# Interface mutations in a minibinder against a molybdopterin cofactor sulfurase domain protein

Target, a molybdopterin cofactor sulfurase domain containing protein from Gammaproteobacteria: MSRFLSNIQAGRLEWIGLRPERQAPMRVVEQALAIADRGLQGDRRAVGSKGAARQITIISDEFIQSIAENLGREFISPDLLRRNLVVSGLKLNALHYQYIQIGDAVFQLTATCHPCSRMDSTLGEGGLAAMLGYGGMCANIIESGKIQCGDTVLYLPPGTYQDRQMILC

Starting minibinder, 79 residues: MVRKDRLFDQLVGLYMRYGLAAHPALAARFFQIQAEIDAPRVEEDYGEVEDPGDFQRRLDDAEAKLNAFRARVEREAGQ

Predicted structure:
């Protein structure tokens, strides 16, 4: 039995959105290239400074449901939340500073992604308040790779990812 | 952790812990402070950070307001 697969929580990549320009509508895509230390190709964050602390934003589908409930709605379209990735089946908020793999790419979850004041304009009155605590996570891209909707989202426990990095000389 | 993210975590933590949605005056003050921290964050996201020293002084000011706000919240909503 491979230690890599034992006791691994797994989720699913449900949705990908790119932010091509400031305040422009998100572009929904079925696949994207994640670029280490930069962002998703085609996202405005990817053309900015290298090594930025907020390269990609990830929210759980479960959190989107909570935001919808807080607003008294059955559904909120993910493109209104200006998050790059929607995942299901993982408790992202429990994975601070830990690693996940999606398709060929590896990400490190780095910080809570707090909603900004524009959510009142985007979601209507009470939008910012409804999203407090449910904004998902910011992440950095550690290994480049292709990701696509339907990909498994694998939690990489401590040691598993470190073993890969120990090959560097 | 980036300093501004730590300030956000603390501020949002007060909102969630003390249920400030039920306290209109405290909620209003929360959103004022949130906007002051959010403005430097937006500037950084769009590459508009002017003077790094001034940026830190604005965060110092926001932190002072957060500390005063925490004390007020604990007094008025903490029972």
């Amino acid at each position: 039995m491979s230690r890599f697969l034992s006791n691994i929580q797994a989720g699913r990549l449900e949705w990908i959105g790119l932010r091509p320009e400031r305040q422009a509508p998100m572009r929904v895509v079925e696949q994207a290239l994640a670029i280490a230390d930069r962002g998703l190709q085609g996202d405005r964050r990817a053309v900015g400074s290298k090594g930025a602390a907020r390269q990609i934003t990830i929210i759980s589908d479960e959190f989107i449901q909570s935001i919808a409930e807080n607003l008294g709605r059955e559904f909120i379209s993910p493109d209104l939340l200006r998050r790059n990735l929607v995942v299901s089946g993982l408790k992202l908020n429990a994975l601070h500073y830990q690693y996940i793999q999606i398709g060929d790419a590896v990400f490190q979850l780095t910080a809570t992604c707090h909603p900004c004041s524009r959510m009142d304009s985007t979601l209507g009155e009470g939008g910012l308040a409804a999203m407090l605590g449910y904004g998902g996570m910011c992440a950095n891209i550690i290994e480049s790779g292709k990701i696509q909707c339907g990909d498994t989202v694998l939690y990489l426990p401590p040691g598993t990812y470190q073993d890969r990095q120990m090959i560097l000389c | 952790m980036v300093r501004k993210d730590r300030l956000f975590d603390q501020l949002v933590g007060l909102y969630m812990r003390y249920g400030l949605a039920a306290h209109p005056a405290l909620a209003a003050r929360f959103f004022q402070i949130q906007a002051e921290i959010d403005a430097p964050r937006v500037e950084e996201d769009y590459g508009e950070v002017e003077d790094p020293g001034d940026f830190q002084r604005r965060l110092d000011d926001a932190e002072a307001k957060l500390n005063a706000f925490r004390a007020r919240v604990e007094r008025e909503a903490g029972q």

The site on the target combines a loop running from His114 to Ser117, a nonpolar patch formed by Leu128, Ala129 and Leu132, and several arginines, including Arg22, Arg44 and Arg54. In helix 1 of the starting binder, Phe8, Asp9 and Val12 meet target His114, while Val12, Tyr15 and Met16 rest against target Leu132. In helix 2, Phe30, Phe31 and Gln34 cover the nonpolar patch, Asp38 engages the target loop, and Tyr46 reaches target Arg22 and Arg44.

All structures and outcomes here are computed, and none has been confirmed by experiment. Every mutation is in the binder, and each variant is compared with the working design, the best so far, beginning with the starting sequence.

## 1. Threonine in place of Asp9

Threonine in place of Asp9 in the binder is expected to lower affinity for the target. The aspartate hydrogen-bonds to target His114. The variant cannot be placed reliably on the target, but a neutral, branched side chain is plausibly a poorer partner for the histidine ring. Asp9 stays.

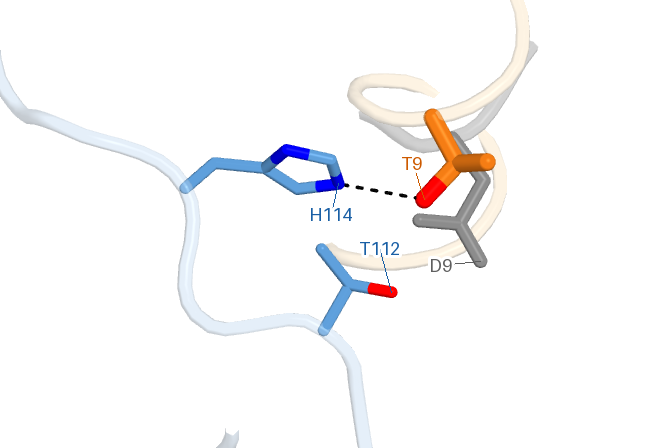
Threonine (orange) in place of binder Asp9 (gray), with target Thr112 and His114 (blue). Here and below, any dashes link polar atoms that lie close in one sampled model; the text counts only contacts that most of the models share.

## 2. Aspartate in place of Met16, threonine in place of Tyr46

Aspartate at 16 with threonine at 46 seems to diminish predicted affinity greatly. Met16 lies against target Leu132, and Tyr46 lies along target Arg22 and Arg44, hydrogen-bonding to the former. No dependable complex emerges. A charge beside the leucine or the loss of the aromatic ring could each be costly, and neither mutation is kept.

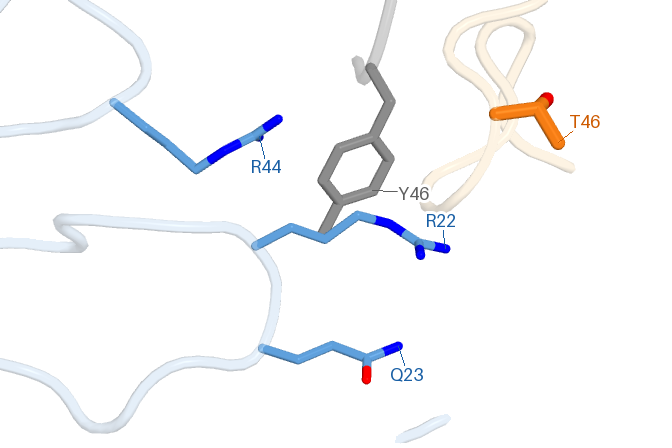
Threonine in place of binder Tyr46, overlaid on the earlier pose, with target Arg22, Gln23 and Arg44.

## 3. Histidine in place of Phe8, glutamine in place of Asp38

By the model's reckoning, the variant with histidine at 8 and glutamine at 38 is a weaker binder than the working design. Phe8 packs against target His114, while Asp38 touches target Cys116 and hydrogen-bonds to the backbone and side chain of target Ser117, a role well suited to a carboxylate. The new contacts are uncertain, and either mutation could be responsible. Both are dropped.

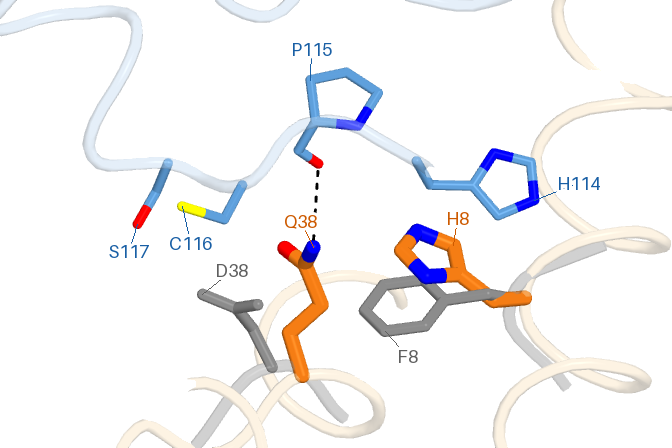
Histidine and glutamine in place of binder Phe8 and Asp38, with target His114 through Ser117.

## 4. Asparagine in place of Val2

With asparagine in place of Val2, interaction with the target is predicted to be disfavoured. The valine, in a loop before helix 1, only grazes target Ala53, and the variant has no trustworthy placement. So faint a contact does not explain the result. Val2 stays.

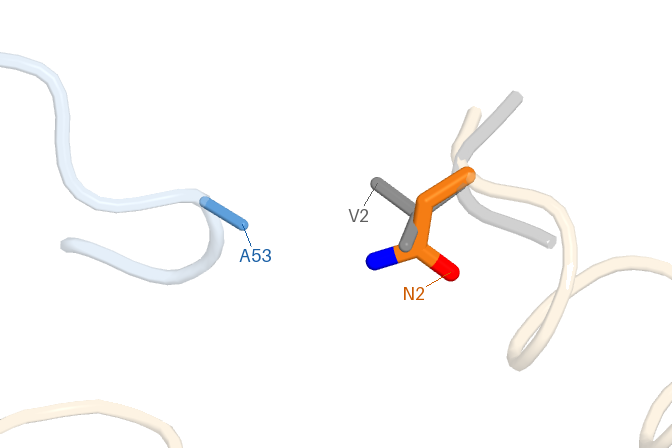
Asparagine in place of binder Val2, with target Ala53.

## 5. Leucine in place of Met1, tyrosine in place of Arg41

Leucine at 1 and tyrosine at 41 are together expected to lower affinity. The terminal Met1 brushes target Tyr97, and Arg41, in helix 2, sits near the like charge of target Arg54. Removing that pairing might seem helpful, but the variant's position is unresolved and the contacts offer no explanation. Neither mutation is kept.

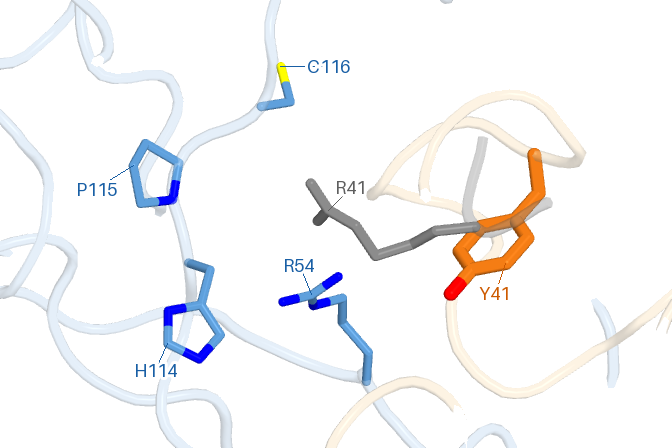
Tyrosine in place of binder Arg41, overlaid on the earlier pose, with target Arg54 and His114 through Cys116.

## 6. Threonine in place of Gln34

Threonine in place of Gln34 seems to diminish computed affinity. The glutamine rests on target Leu128. The shorter threonine may fail to reach it, and its branching suits helices less well, although there is no reliable complex to confirm either idea. The working design is unchanged.

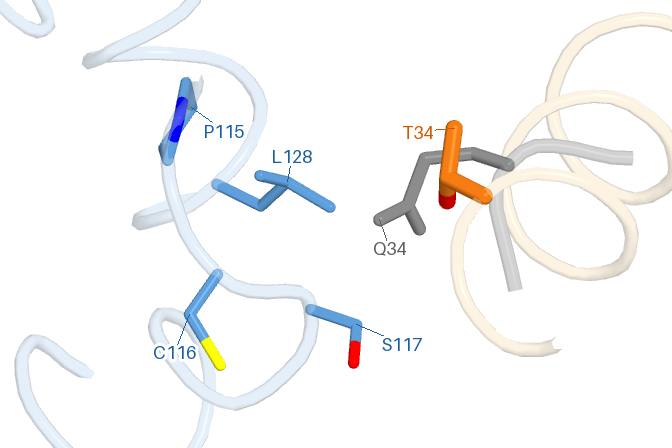
Threonine in place of binder Gln34, with target Pro115 through Ser117 and Leu128.

## 7. Leucine in place of Met16, glutamate in place of Val42

The variant with leucine at 16 and glutamate at 42 is modelled as a stronger binder than the working design. Leu16 preserves the methionine's contact with target Leu132. In helix 2, where Val42 hardly reaches target Arg22, Glu42 forms salt bridges with target Arg22 and Arg118. Charge pairing is a plausible contributor, but the effects of the mutations cannot be separated. Both are carried forward.

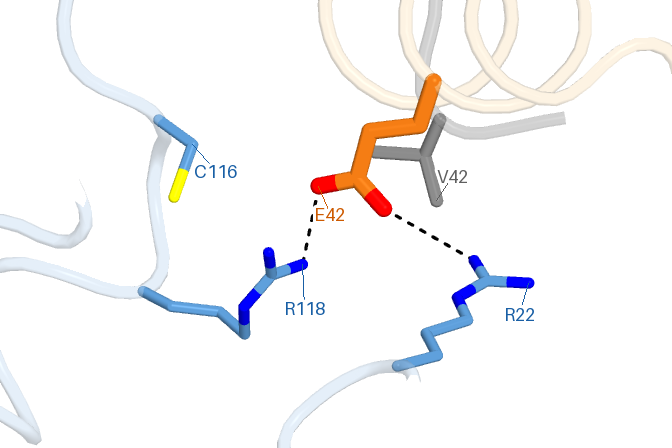
Glutamate in place of binder Val42, with target Arg22, Cys116 and Arg118.

## 8. Tyrosine in place of Val12

With tyrosine in place of Val12, interaction is predicted to be strongly disfavoured. Tyrosine keeps the valine's contacts with target His114 and Leu132, and adds packing and a backbone hydrogen bond at target Pro115. These gains do not account for the loss; the ring may be too bulky for a space that fits valine. Val12 stays.

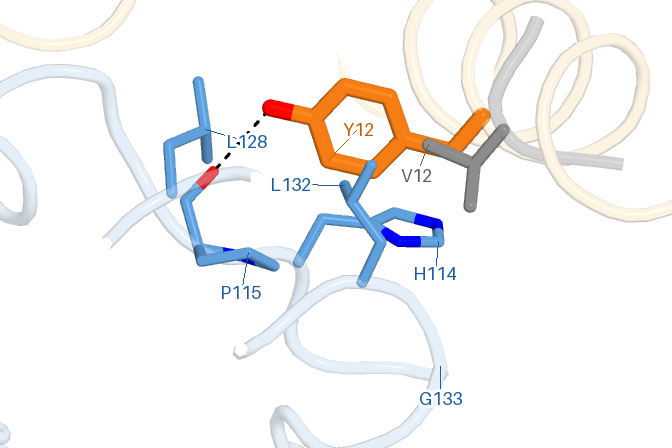
Tyrosine in place of binder Val12, with target His114, Pro115, Leu128, Leu132 and Gly133.

## 9. Histidine in place of Gln34

Histidine in place of Gln34 is expected to raise affinity for the target. It retains the contact with target Leu128, reaches target Cys116 and hydrogen-bonds to the backbone of target Pro115. A flat ring bearing a hydrogen-bond donor appears to link the loop and the nonpolar patch, a span probably too long for threonine. His34 joins the working design.

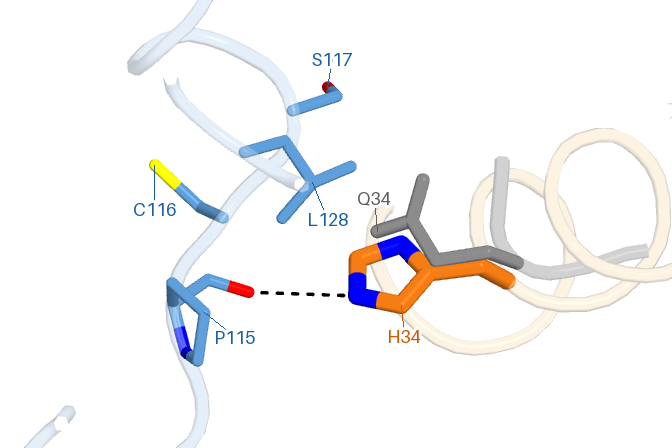
Histidine in place of binder Gln34, with target Pro115 through Ser117 and Leu128.

## 10. Serine in place of Asp5

Serine in place of Asp5 seems to diminish predicted affinity. The aspartate, in helix 1, forms a salt bridge with target Arg54 and rests on target Ala111. Serine only skims target Ala111 and His114, and binder Arg41 loses a hydrogen bond that it makes to the target Pro115 backbone in the working design. The missing negative charge is a likely cause, and Asp5 stays.

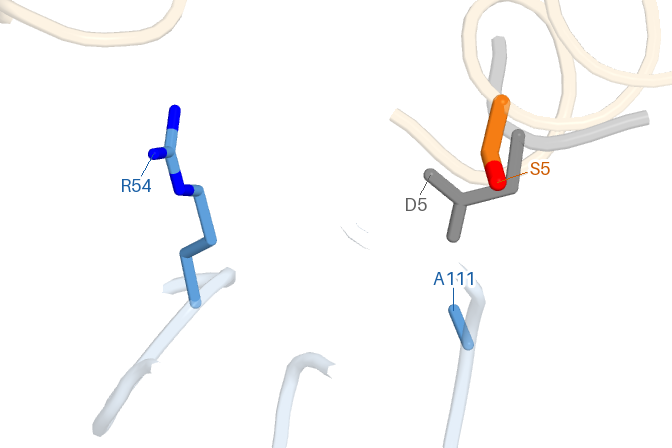
Serine in place of binder Asp5, with target Arg54 and Ala111.

## 11. Tryptophan in place of Asp5

By the model's reckoning, the variant with tryptophan at 5 is a far weaker binder than the working design. The ring lies against target Arg54 and His114, but the salt bridge is gone and the binder shifts. Binder Arg41 loses its hydrogen bonds to the backbone of target His114 and Pro115, and binder Glu48 loses its salt bridge with target Arg22. Bulk probably compounds the loss of charge, and the mutation is dropped.

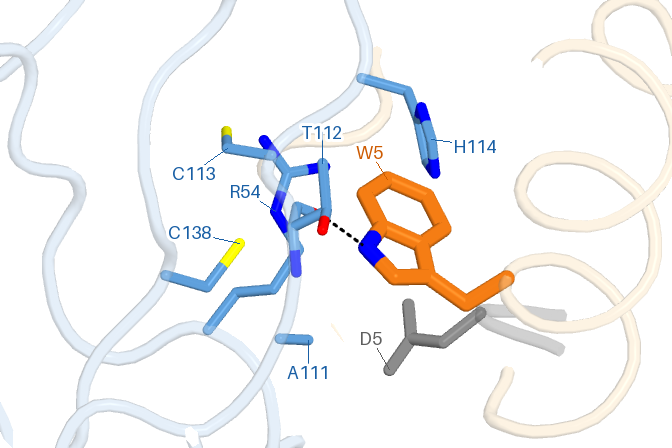
Tryptophan in place of binder Asp5, with target Arg54, Ala111 through His114 and Cys138.

## 12. Isoleucine in place of Lys4

With isoleucine in place of Lys4, interaction is predicted to be strongly favoured. The lysine, in helix 1, holds a positive charge near target Arg54, whereas isoleucine makes only a glancing contact there. Packing also appears between binder Val2 and target Ala53, binder His34 and target Ser117, and binder Arg41 and target Arg54. Relief of repulsion may let the binder settle closer. Ile4 is carried forward.

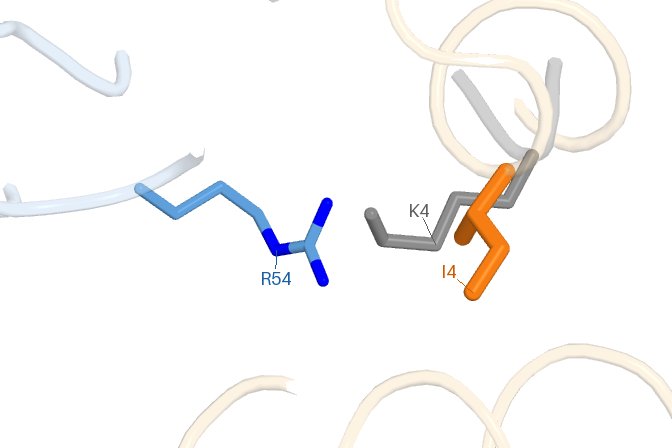
Isoleucine in place of binder Lys4, with target Arg54.

## 13. Tyrosine in place of Ile4, glutamine in place of Arg41

Tyrosine at 4 with glutamine at 41 is expected to lower affinity sharply. Neither holds a consistent contact with the target. Lost are the light touch of Ile4 and the packing of Arg41 on target Arg54, along with the hydrogen bonds from Arg41 to the target loop. Binder Tyr46 also gives up a hydrogen bond to target Arg19. The cost cannot be assigned to one mutation, and both are dropped.

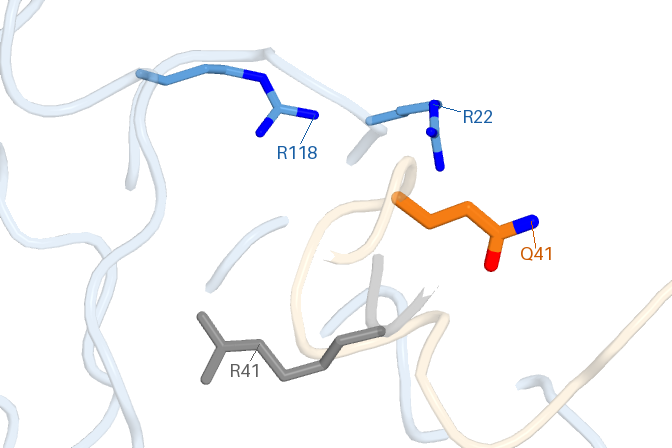
Glutamine in place of binder Arg41, with the earlier binder overlaid on the new pose and target Arg22 and Arg118 drawn.

## 14. Glutamate in place of Arg41

Glutamate in place of Arg41 seems to diminish modelled affinity. It gains a salt bridge with target Arg54 but cannot donate hydrogen bonds to the backbone of target His114 and Pro115. Meanwhile, binder Glu44 loses its own bridge to that arginine, although binder Asp45 gains one with target Arg44. The rearranged charge pairs apparently do not repay the lost backbone bonds. Arg41 stays.

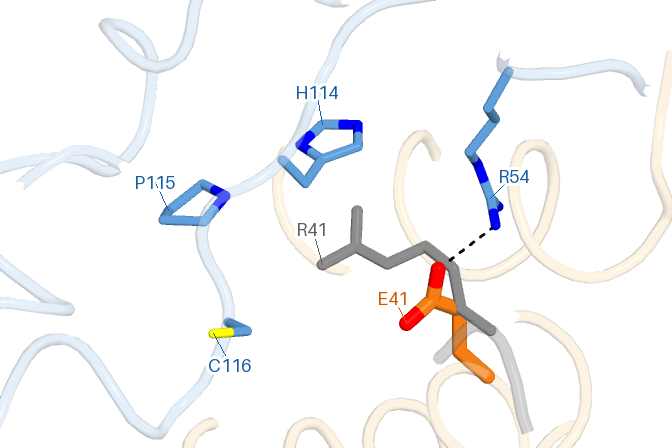
Glutamate in place of binder Arg41, with target Arg54 and His114 through Cys116.

## 15. Leucine in place of Ile4

The variant with leucine at 4 is computed to be about as good a binder as the working design. Both side chains just brush target Arg54. Contacts from binder Val2 to target Ala53 and from binder Tyr46 to target Arg19 lapse at little apparent cost. This suggests that removing the lysine's charge matters more than the exact aliphatic shape. Ile4 is retained.

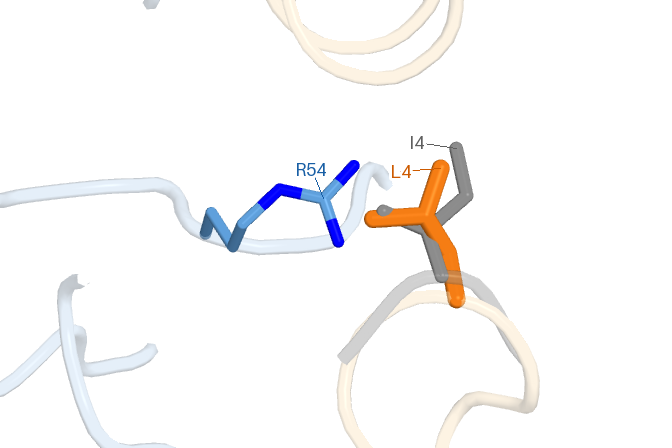
Leucine in place of binder Ile4, with target Arg54.

## 16. Phenylalanine in place of Asp5, tyrosine in place of His34

With phenylalanine at 5 and tyrosine at 34, interaction is expected to be disfavoured. Phe5 lies against target Ala53, Arg54 and Ala111 but forfeits the salt bridge. Tyr34 keeps the hydrogen bond to target Pro115 and the contact with target Leu128, while trading target Cys116 and Ser117 for Leu132. The result agrees with the other replacements of Asp5, though the tyrosine may also contribute. Neither is kept.

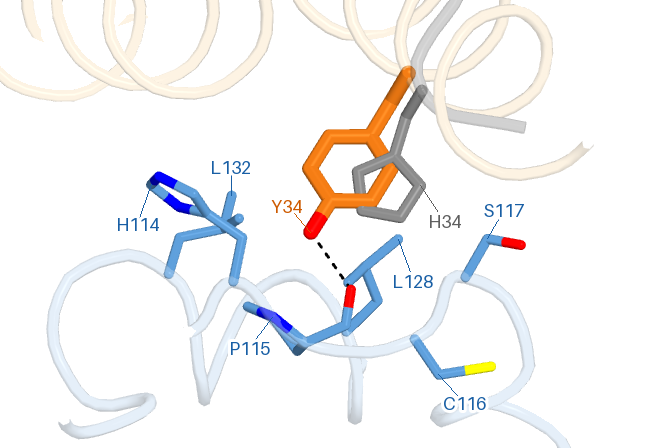
Tyrosine in place of binder His34, with target His114 through Ser117, Leu128 and Leu132.

## 17. Valine in place of Phe8, proline in place of Glu42

Valine at 8 and proline at 42 are together expected to lower affinity greatly. Val8 still meets target His114, but Pro42 makes no lasting target contact, so the salt bridges to target Arg22 and Arg118 disappear from this position. The binder shifts, moving its Leu16 from target Leu132 to Gly133. Proline may also distort helix 2, although a cost from the smaller residue at 8 cannot be excluded. Both are dropped.

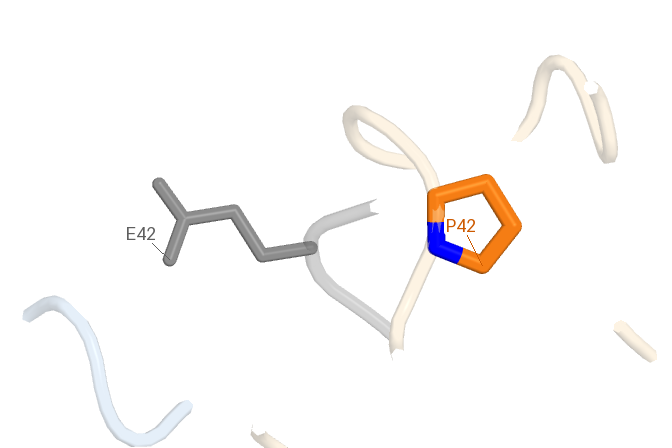
Proline in place of binder Glu42, with the earlier binder overlaid on the new pose and no target residue near enough to draw.

## 18. Glutamine in place of Val12, tryptophan in place of Glu44

Glutamine at 12 with tryptophan at 44 seems to diminish predicted affinity severely. Gln12 keeps the valine's packing partners and adds hydrogen bonds to target His114 and the target Gly133 backbone. In helix 2, Trp44 scarcely meets target Arg54, with which the glutamate forms a salt bridge. Binder Arg41 also loses its bond to the target His114 backbone. Crowding at 12, lost charge at 44 or both may be responsible, and neither mutation is kept.

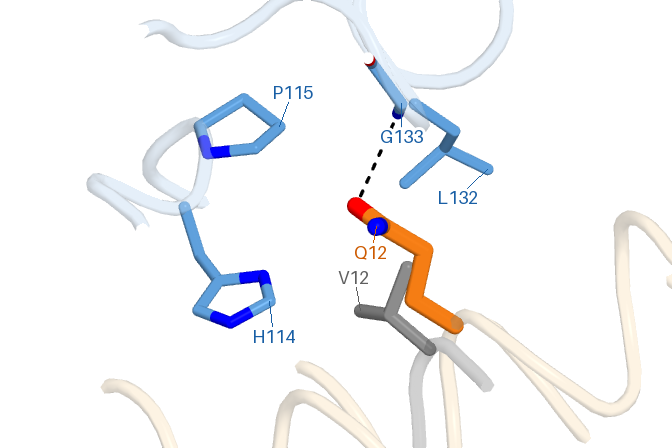
Glutamine in place of binder Val12, with target His114, Pro115, Leu132 and Gly133.

## The final design and what the target favours

The best design carries Ile4, Leu16, His34 and Glu42. It has a confidently modelled interface and is predicted to bind far better than the start.

Final sequence: MVRIDRLFDQLVGLYLRYGLAAHPALAARFFQIHAEIDAPREEEDYGEVEDPGDFQRRLDDAEAKLNAFRARVEREAGQ

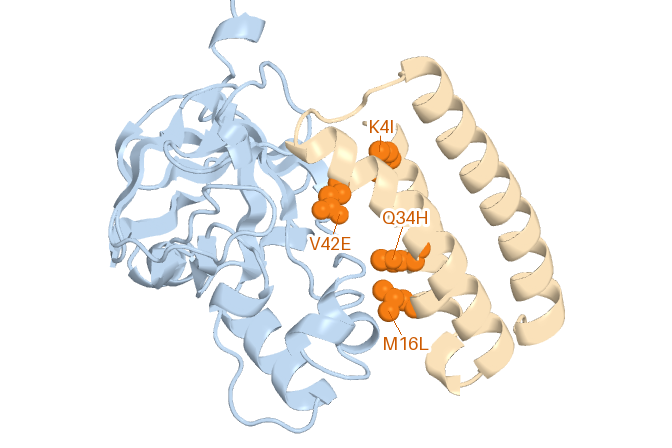
The final complex, with the target pale blue, the binder pale orange and the side chains that differ from the start as orange spheres.

The predictions favour acidic side chains facing the target's arginines. Binder Asp5 and Glu44 pair with target Arg54, binder Asp45 with target Arg45 and Arg54, binder Glu42 with target Arg22 and Arg118, and binder Glu48 with target Arg22. Of these, Asp5 has the most direct support. Next to it, position 4 is best served by an uncharged aliphatic residue, either isoleucine or leucine.

Along the target's His114 to Ser117 loop, the predictions favour hydrogen bonds from binder Asp9, His34, Asp38 and Arg41, with Phe8 packed alongside. Arg41 is preferred over glutamate despite the positive surroundings, probably because it can donate to the target backbone. The nonpolar patch is covered by a compact binder Val12 together with Tyr15, Leu16, Phe30 and Phe31, although the aromatic members of this group are not varied here.

The changes to avoid, on these predictions, are lysine at binder position 4, loss of the acid at 5, threonine at 9 or 34, asparagine at 2 and a bulky residue at 12. Proline at 42 and loss of Tyr46 are also suspect, though each is tested only alongside another mutation. Added contacts alone, as at position 12, do not ensure better predicted binding.